Designing a minibinder against a Chryseobacterium FkbM methyltransferase domain

This site mixes oily, polar and charged side chains across helices, strands and loops. A binder must cover nonpolar surface without leaving buried polar groups unpaired. The target was a methyltransferase FkbM domain-containing protein from Chryseobacterium, and the binder had 91 residues.

Target sequence: MKIDVEGYEAVVILGNKEIILKNRPVIFSEYDRQWISEEGSYTPDDLFNFFNDNKFEIYSRVHNKVIQKSDFPNVFQDNWIIKPINVELN

Starting binder: MLNIFVIKFDPKSKDSFLAIFEYDPEKGRVDVLIKDGKYGFEVVSFSTNDPELIKLFIKLINATSIDEQYYYMNKLYEKVKKLLKERGLLQ

In silico complex, binder last:
């Protein structure tokens, strides 16, 4: 039985960093702190920091706002819309 | 202008995958790359000019409210799943 089906969002996203950084897509993803931790390839912090450090914002459906680093310890199960922060055209 | 969405389908399904879309309005087509959500390797790449899919993609990009964004994302998900089944790429 596959006990690690949940939490693959981190593996899929962080396993495709190059495509994500190059193309800067909008990403719709479930998020589950417990399942990501149990899958174990990455930490929940690895996932959040990847987006936070690369000019993406994360909208939390459960918290009904764009979450900041100070919010993240209280984010457990959620649905995220992840959007690139607009880069000014110069 | 090319717009690329990365769509993660249901992670609890055996059919979970990462879908990457690139729309070229000059060519009137969407290029699709699907990667296996569990193992991360390429499953399929194809192009489509399906007008319903293109319409949903454009509606999703132009959606301004969170509820509208989820509505069109779900519709896009169902359409992509249908297209994959029609092509024999999904059970």
């Amino acid at each position: 039985m596959k006990i690690d089906v949940e939490g693959y969002e981190a593996v899929v996203i962080l396993g495709n960093k190059e495509i994500i950084l190059k193309n800067r897509p909008v990403i719709f993803s479930e998020y589950d702190r417990q399942w990501i931790s149990e899958e174990g390839s990455y930490t929940p912090d690895d996932l959040f920091n990847f987006f936070n450090d690369n000019k993406f914002e994360i909208y939390s459906r459960v918290h009904n706002k764009v979450i900041q680093k100070s919010d993240f310890p209280n984010v457990f199960q959620d649905n995220w819309i992840i959007k690139p922060i607009n880069v000014e055209l110069n | 202008m090319l717009n690329i969405f990365v769509i993660k389908f249901d992670p609890k399904s055996k059919d979970s995958f990462l879908a990457i879309f690139e729309y070229d309005p000059e060519k009137g087509r969407v290029d699709v790359l699907i990667k296996d959500g569990k193992y991360g390797f390429e499953v399929v790449s194809f192009s489509t000019n399906d007008p319903e899919l293109i319409k949903l993609f454009i509606k999703l990009i132009n959606a301004t409210s969170i509820d509208e964004q989820y509505y069109y994302m779900n519709k896009l998900y169902e359409k992509v799943k249908k297209l994959l089944k029609e092509r024999g790429l999904l059970q």

All structures were computer models, and all effects on binding were predicted from them, not measured. Mutations always refer to the binder.

1. The first design combined K14G, in a loop, with Y70F, in helix 2. The starting binder had no reliable pose, so neither old residue had assignable contacts. Following these mutations, predicted binding was enhanced, and both were kept. F70 packed against target F28, R61, N79 and I81, while G14 found no steady partner. Removing the hydroxyl plausibly made the ring easier to bury.

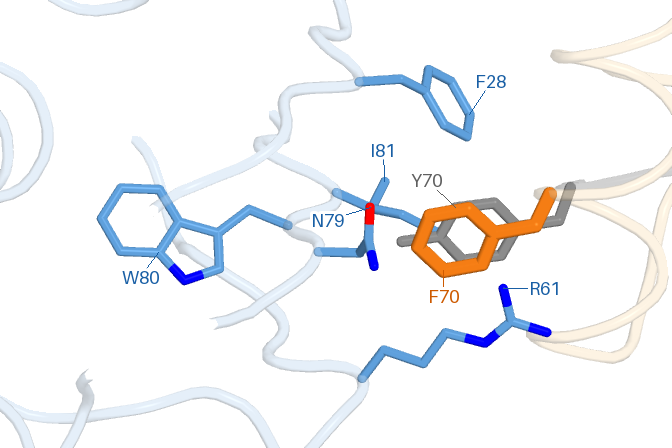
Y70F near target F28, R61, N79, W80 and I81, with the old side chain gray, the new one orange and target residues blue. Each close-up shows one of several predicted models, with close polar atoms joined by dashes; the description keeps to bonds found in a majority of the models.

2. I4K and V6A changed strand 1, where I4 had grazed target P25 and V26 and V6 had lacked steady contact. The modelled variant associated more readily and became the best design so far. The pose shifted, with K4 against target N23 and P25 and A6 against P25. Both hydrogen-bonded, backbone to backbone, with target V26, and A6 also with F28. A smaller side chain at 6 may have let the strands close together.

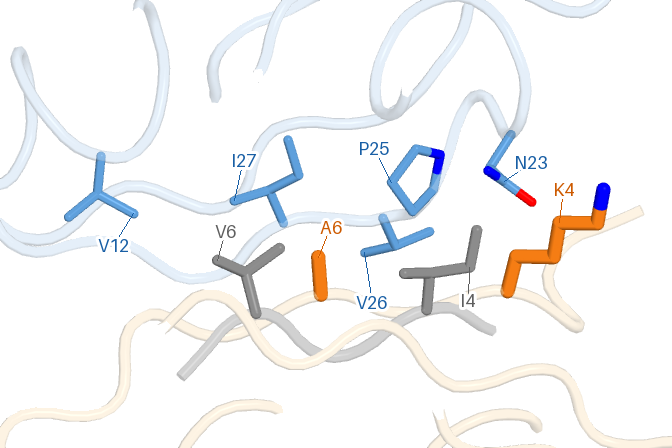
I4K and V6A beside target N23, P25, V26 and I27.

3. Next came K4Q and, in strand 3, K35E. K4 had packed against target N23 and P25, and K35 had brushed N16 and I19. Incorporating the pair reduced predicted affinity, so it was dropped. Q4 kept the backbone bond but lost target N23. E35 reached target I19, but binder L33 lost it and L18 lost target I20. Looser packing on that helix may have been the cost.

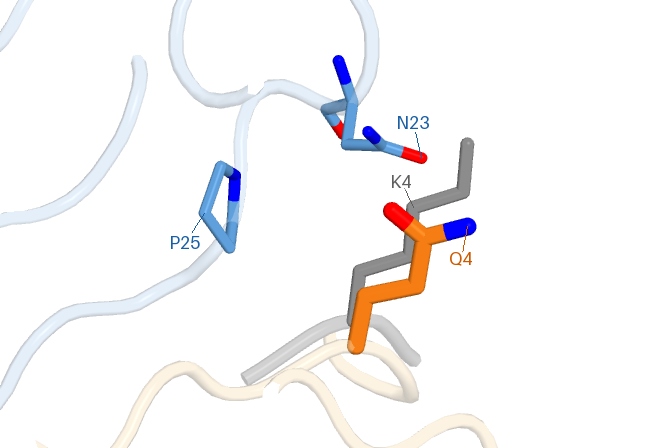
K4Q beside target N23 and P25.

4. A6I was paired with D67K in helix 2. A6 had sat against the target strand, and D67 had formed a salt bridge with target R61. With these mutations, the predicted complex was far less stable, and both were discarded. No dependable pose remained. Branched isoleucine could have pushed the strands apart, and lysine could have repelled the arginine; either might explain the result.

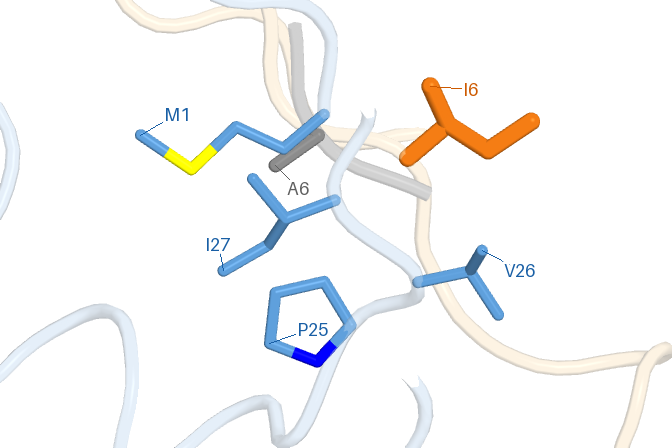
A6I near target P25, V26 and I27.

5. This design carried L18F in strand 2 and I66D in a loop. L18 had rested on target V12, N16 and I20, and I66 on Y59 and I81. The computed verdict was destabilizing, and neither was retained. F18 added target I19, and D66 hydrogen-bonded to Y59. A crowded ring, or the cost of stripping water from a carboxylate, may have outweighed those additions.

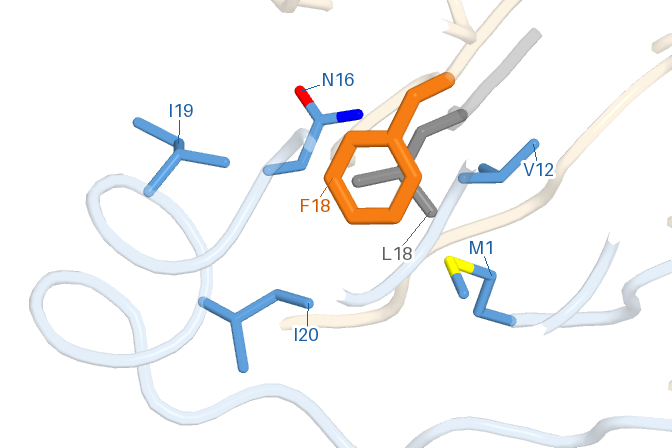
L18F among target V12, N16, I19 and I20.

6. K12Y, F17V and M73P came together. Loop residue K12 had no steady partner, F17 in strand 2 had skimmed target V12, and M73 in helix 2 had packed against target F28. The best design so far remained the better predicted binder. P73 still touched F28, but binder Q69 and F70 lost it. Proline lacks a backbone NH and probably distorted the helix.

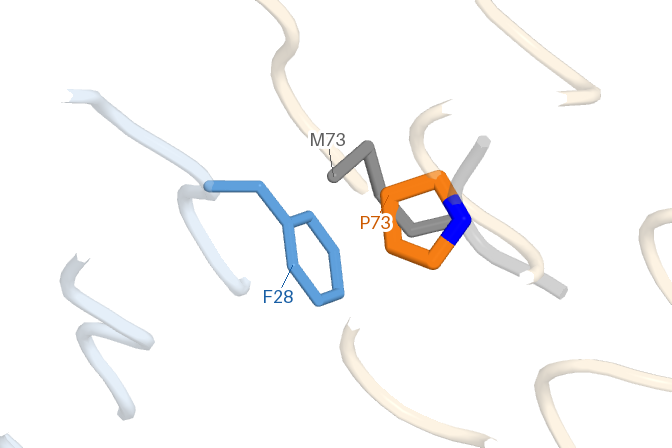
M73P beside target F28.

7. I66F and M73V replaced residues lying against target Y59 and I81, and against F28, respectively. Following these mutations, predicted binding was reduced, and they were set aside. Both kept their partners, while binder I20 lost target N23. The contacts explained little, although valine is short and favors helices less than methionine does.

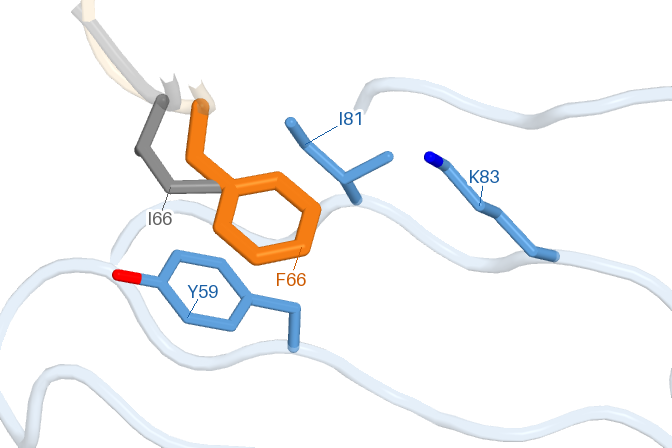
I66F beside target Y59, I81 and K83.

8. I20T in strand 2 accompanied G37D in a loop. Binder I20 had packed against target I19 and N23, and G37 had lightly touched V11, V12 and N16. The modelled variant associated less readily and was not kept. T20 only grazed its partners, D37 pressed on target V12, and binder L33 lost I19. Both mutations put polar groups by oily surface, a likely penalty.

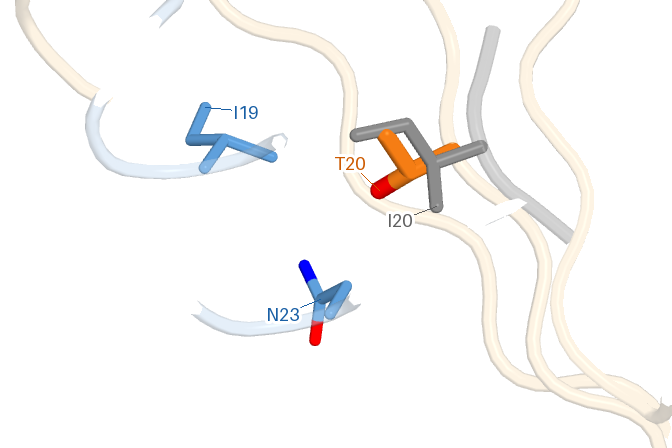
I20T beside target I19 and N23.

9. S16G and Y23F altered a loop serine that had brushed target Y8 and V12 and a strand 2 tyrosine without steady contact. Incorporating them left predicted affinity about the same, and the best design so far stood. G16 grazed only target V12, and F23 stayed unengaged, suggesting that neither hydroxyl had mattered much.

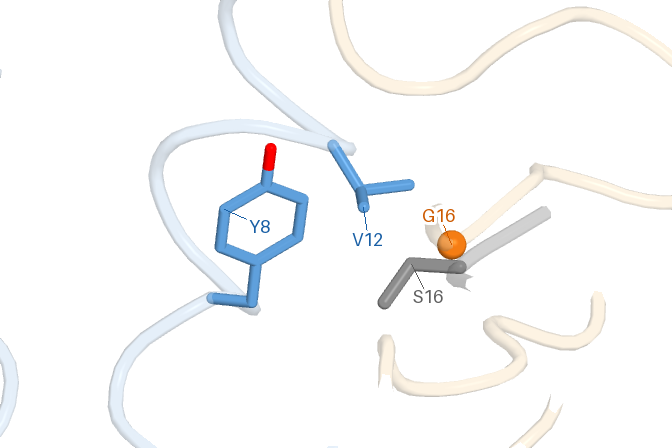
S16G near target Y8 and V12.

10. F5M in strand 1 was combined with L18W. F5 had covered target V26 and F28, and L18 had met V12, N16 and I20. With this pair, the predicted complex was far less stable, and both were rejected. The binder could no longer be placed reliably. Tryptophan may have overfilled the space, consistent with design 5, but losing the F5 ring could also have contributed.

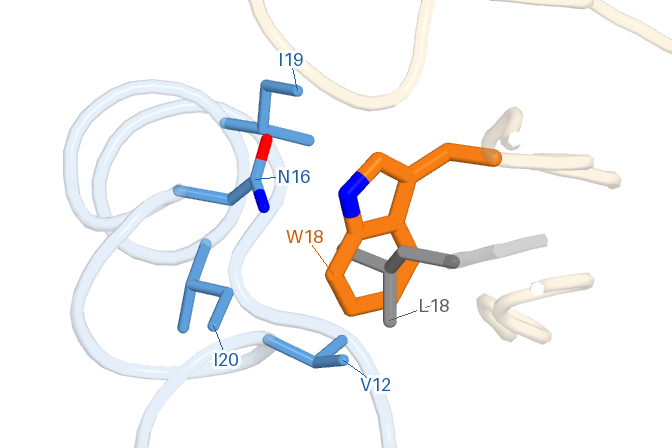
L18W near target V12, N16, I19 and I20.

11. This design introduced I7L in strand 1, D36A in a loop and M73F. I7 had grazed target F28, D36 had grazed N16, and M73 had packed against F28. The computed verdict was stabilizing, and all were carried forward. In a shifted pose, L7 packed against target F28, A36 against N16, and F73 across V26, F28 and I81. Fuller hydrophobic coverage was the likely benefit, though no mutation was isolated.

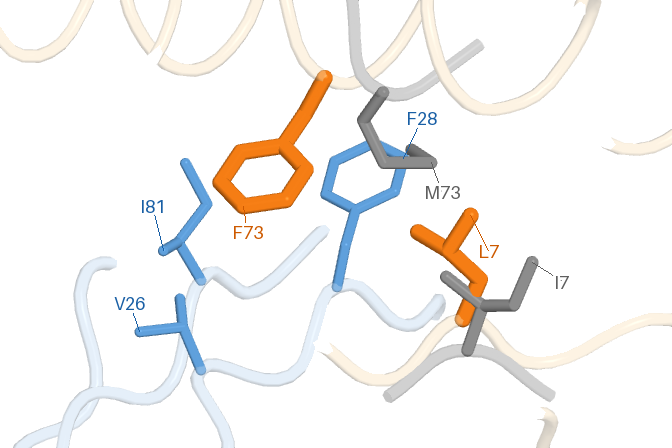
M73F and I7L around target V26, F28 and I81.

12. D10K, S13K and D15K changed a loop, and N74E changed helix 2. D10 had lain near the like-charged target E30, S13 and D15 had lacked steady partners, and N74 had touched target F28. The variant was predicted to outperform the best design so far and replaced it. The pose moved: K10 met target E6, E74 formed a salt bridge with R61, and binder K8 formed one with E30. Better charge matching probably helped, although K13 and K15 made no steady contact.

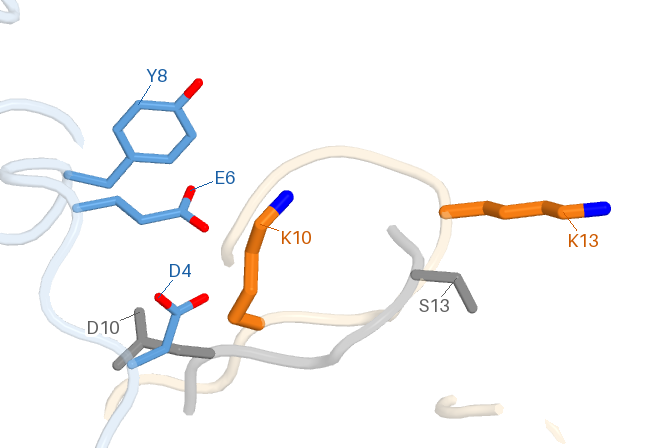
D10K and S13K near target D4, E6 and Y8.

13. K8V and F9M in strand 1 came with S65E in a loop. Only K8 had engaged the target, packing against E9 and V12 and pairing with E30. Following these mutations, predicted binding was enhanced, and all were adopted. As the pose shifted, V8 nestled among target E9, V12, I13 and S29 and formed a backbone hydrogen bond with F28. M9 and E65 remained unengaged. Valine favors strands, and its packing and pairing apparently outweighed the lost salt bridge.

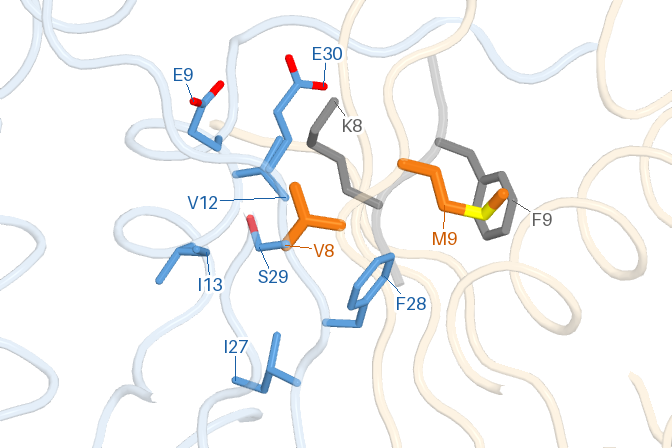
K8V and F9M near target E9, V12, I13, F28, S29 and E30.

14. F5Y and I20H replaced residues resting on target V26 and I19, respectively. The modelled variant associated about as readily as the best design so far, which was retained. Y5 kept target V26, while H20 exchanged I19 for N23 and P25. Unlike threonine earlier, histidine may have been large enough to find compensating contacts.

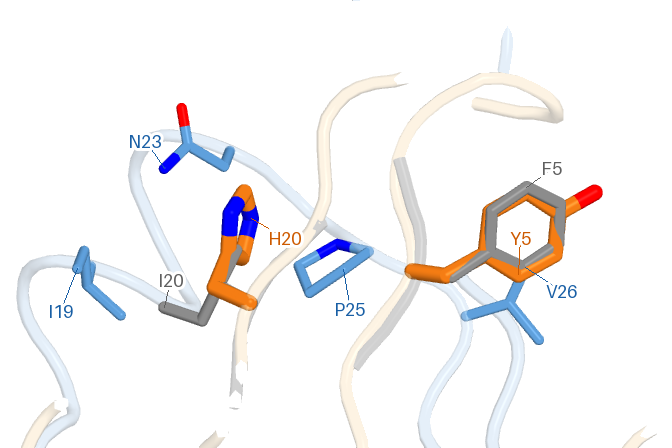
I20H and F5Y near target I19, N23, P25 and V26.

15. F5Y returned with V44A in strand 4. F5 had touched target V26, and V44 had no steady partner. Incorporating the pair did not appreciably alter predicted affinity, and it was not adopted. Y5 again held V26, and A44 stayed clear of the target. Position 5 seemed to accept either ring.

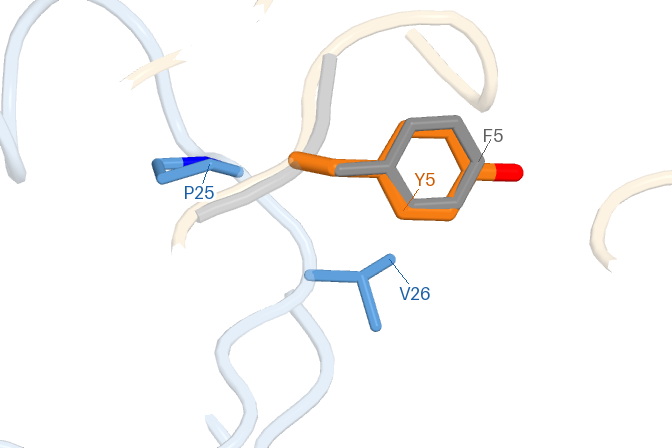
F5Y beside target P25 and V26.

16. S16Q, A36M and I66L all changed loops. S16 had touched target Y8, the A36 backbone had hydrogen-bonded to N16, and I66 had packed against Y59. With these mutations, the predicted complex was about as stable as before, and they were not kept. In a shifted pose, Q16 reached target G7 and V12 and bonded to the Y8 backbone, and L66 added N64. M36 lost contact, as binder L18 and L33 did with target I20 and I19. Gains and losses apparently cancelled.

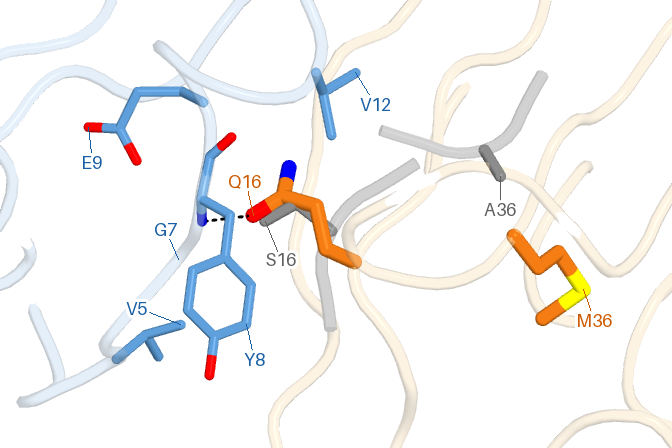
S16Q and A36M near target G7, Y8, E9 and V12.

Design 13 was the best overall, with a confidently modelled interface and far better predicted binding than the start.

Final binder: MLNKFALVMKPKKGKSFLAIFEYDPEKGRVDVLIKAGKYGFEVVSFSTNDPELIKLFIKLINATEIDEQFYYFEKLYEKVKKLLKERGLLQ

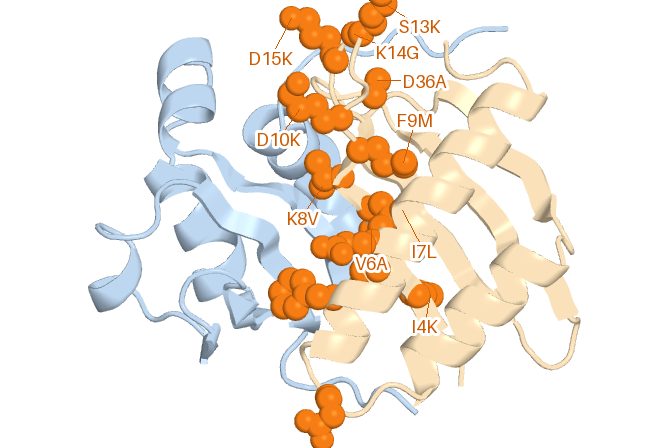
The final complex, with the target pale blue, the binder pale orange and side chains that differ from the start as orange spheres.

The predictions favored a binder strand paired with target V26 and F28, carrying lysine at 4, an aromatic ring at 5, a small residue at 6, leucine at 7 and valine at 8. They also favored phenylalanines at binder 70 and 73 over target F28 and I81, with aliphatic residues at 66 against target Y59 and at 18 and 33 against the helix bearing target I19 and I20. Binder I20 also lay on that helix, though histidine was tolerated there. Charge matching appeared useful, but the salt bridges did not persist in the final model.

Because mutations came in groups, the warnings remain inferences. The predictions disfavored designs with bulk at binder 6 or 18, proline or valine at 73, acids beside oily target surface, or a positive charge facing target R61.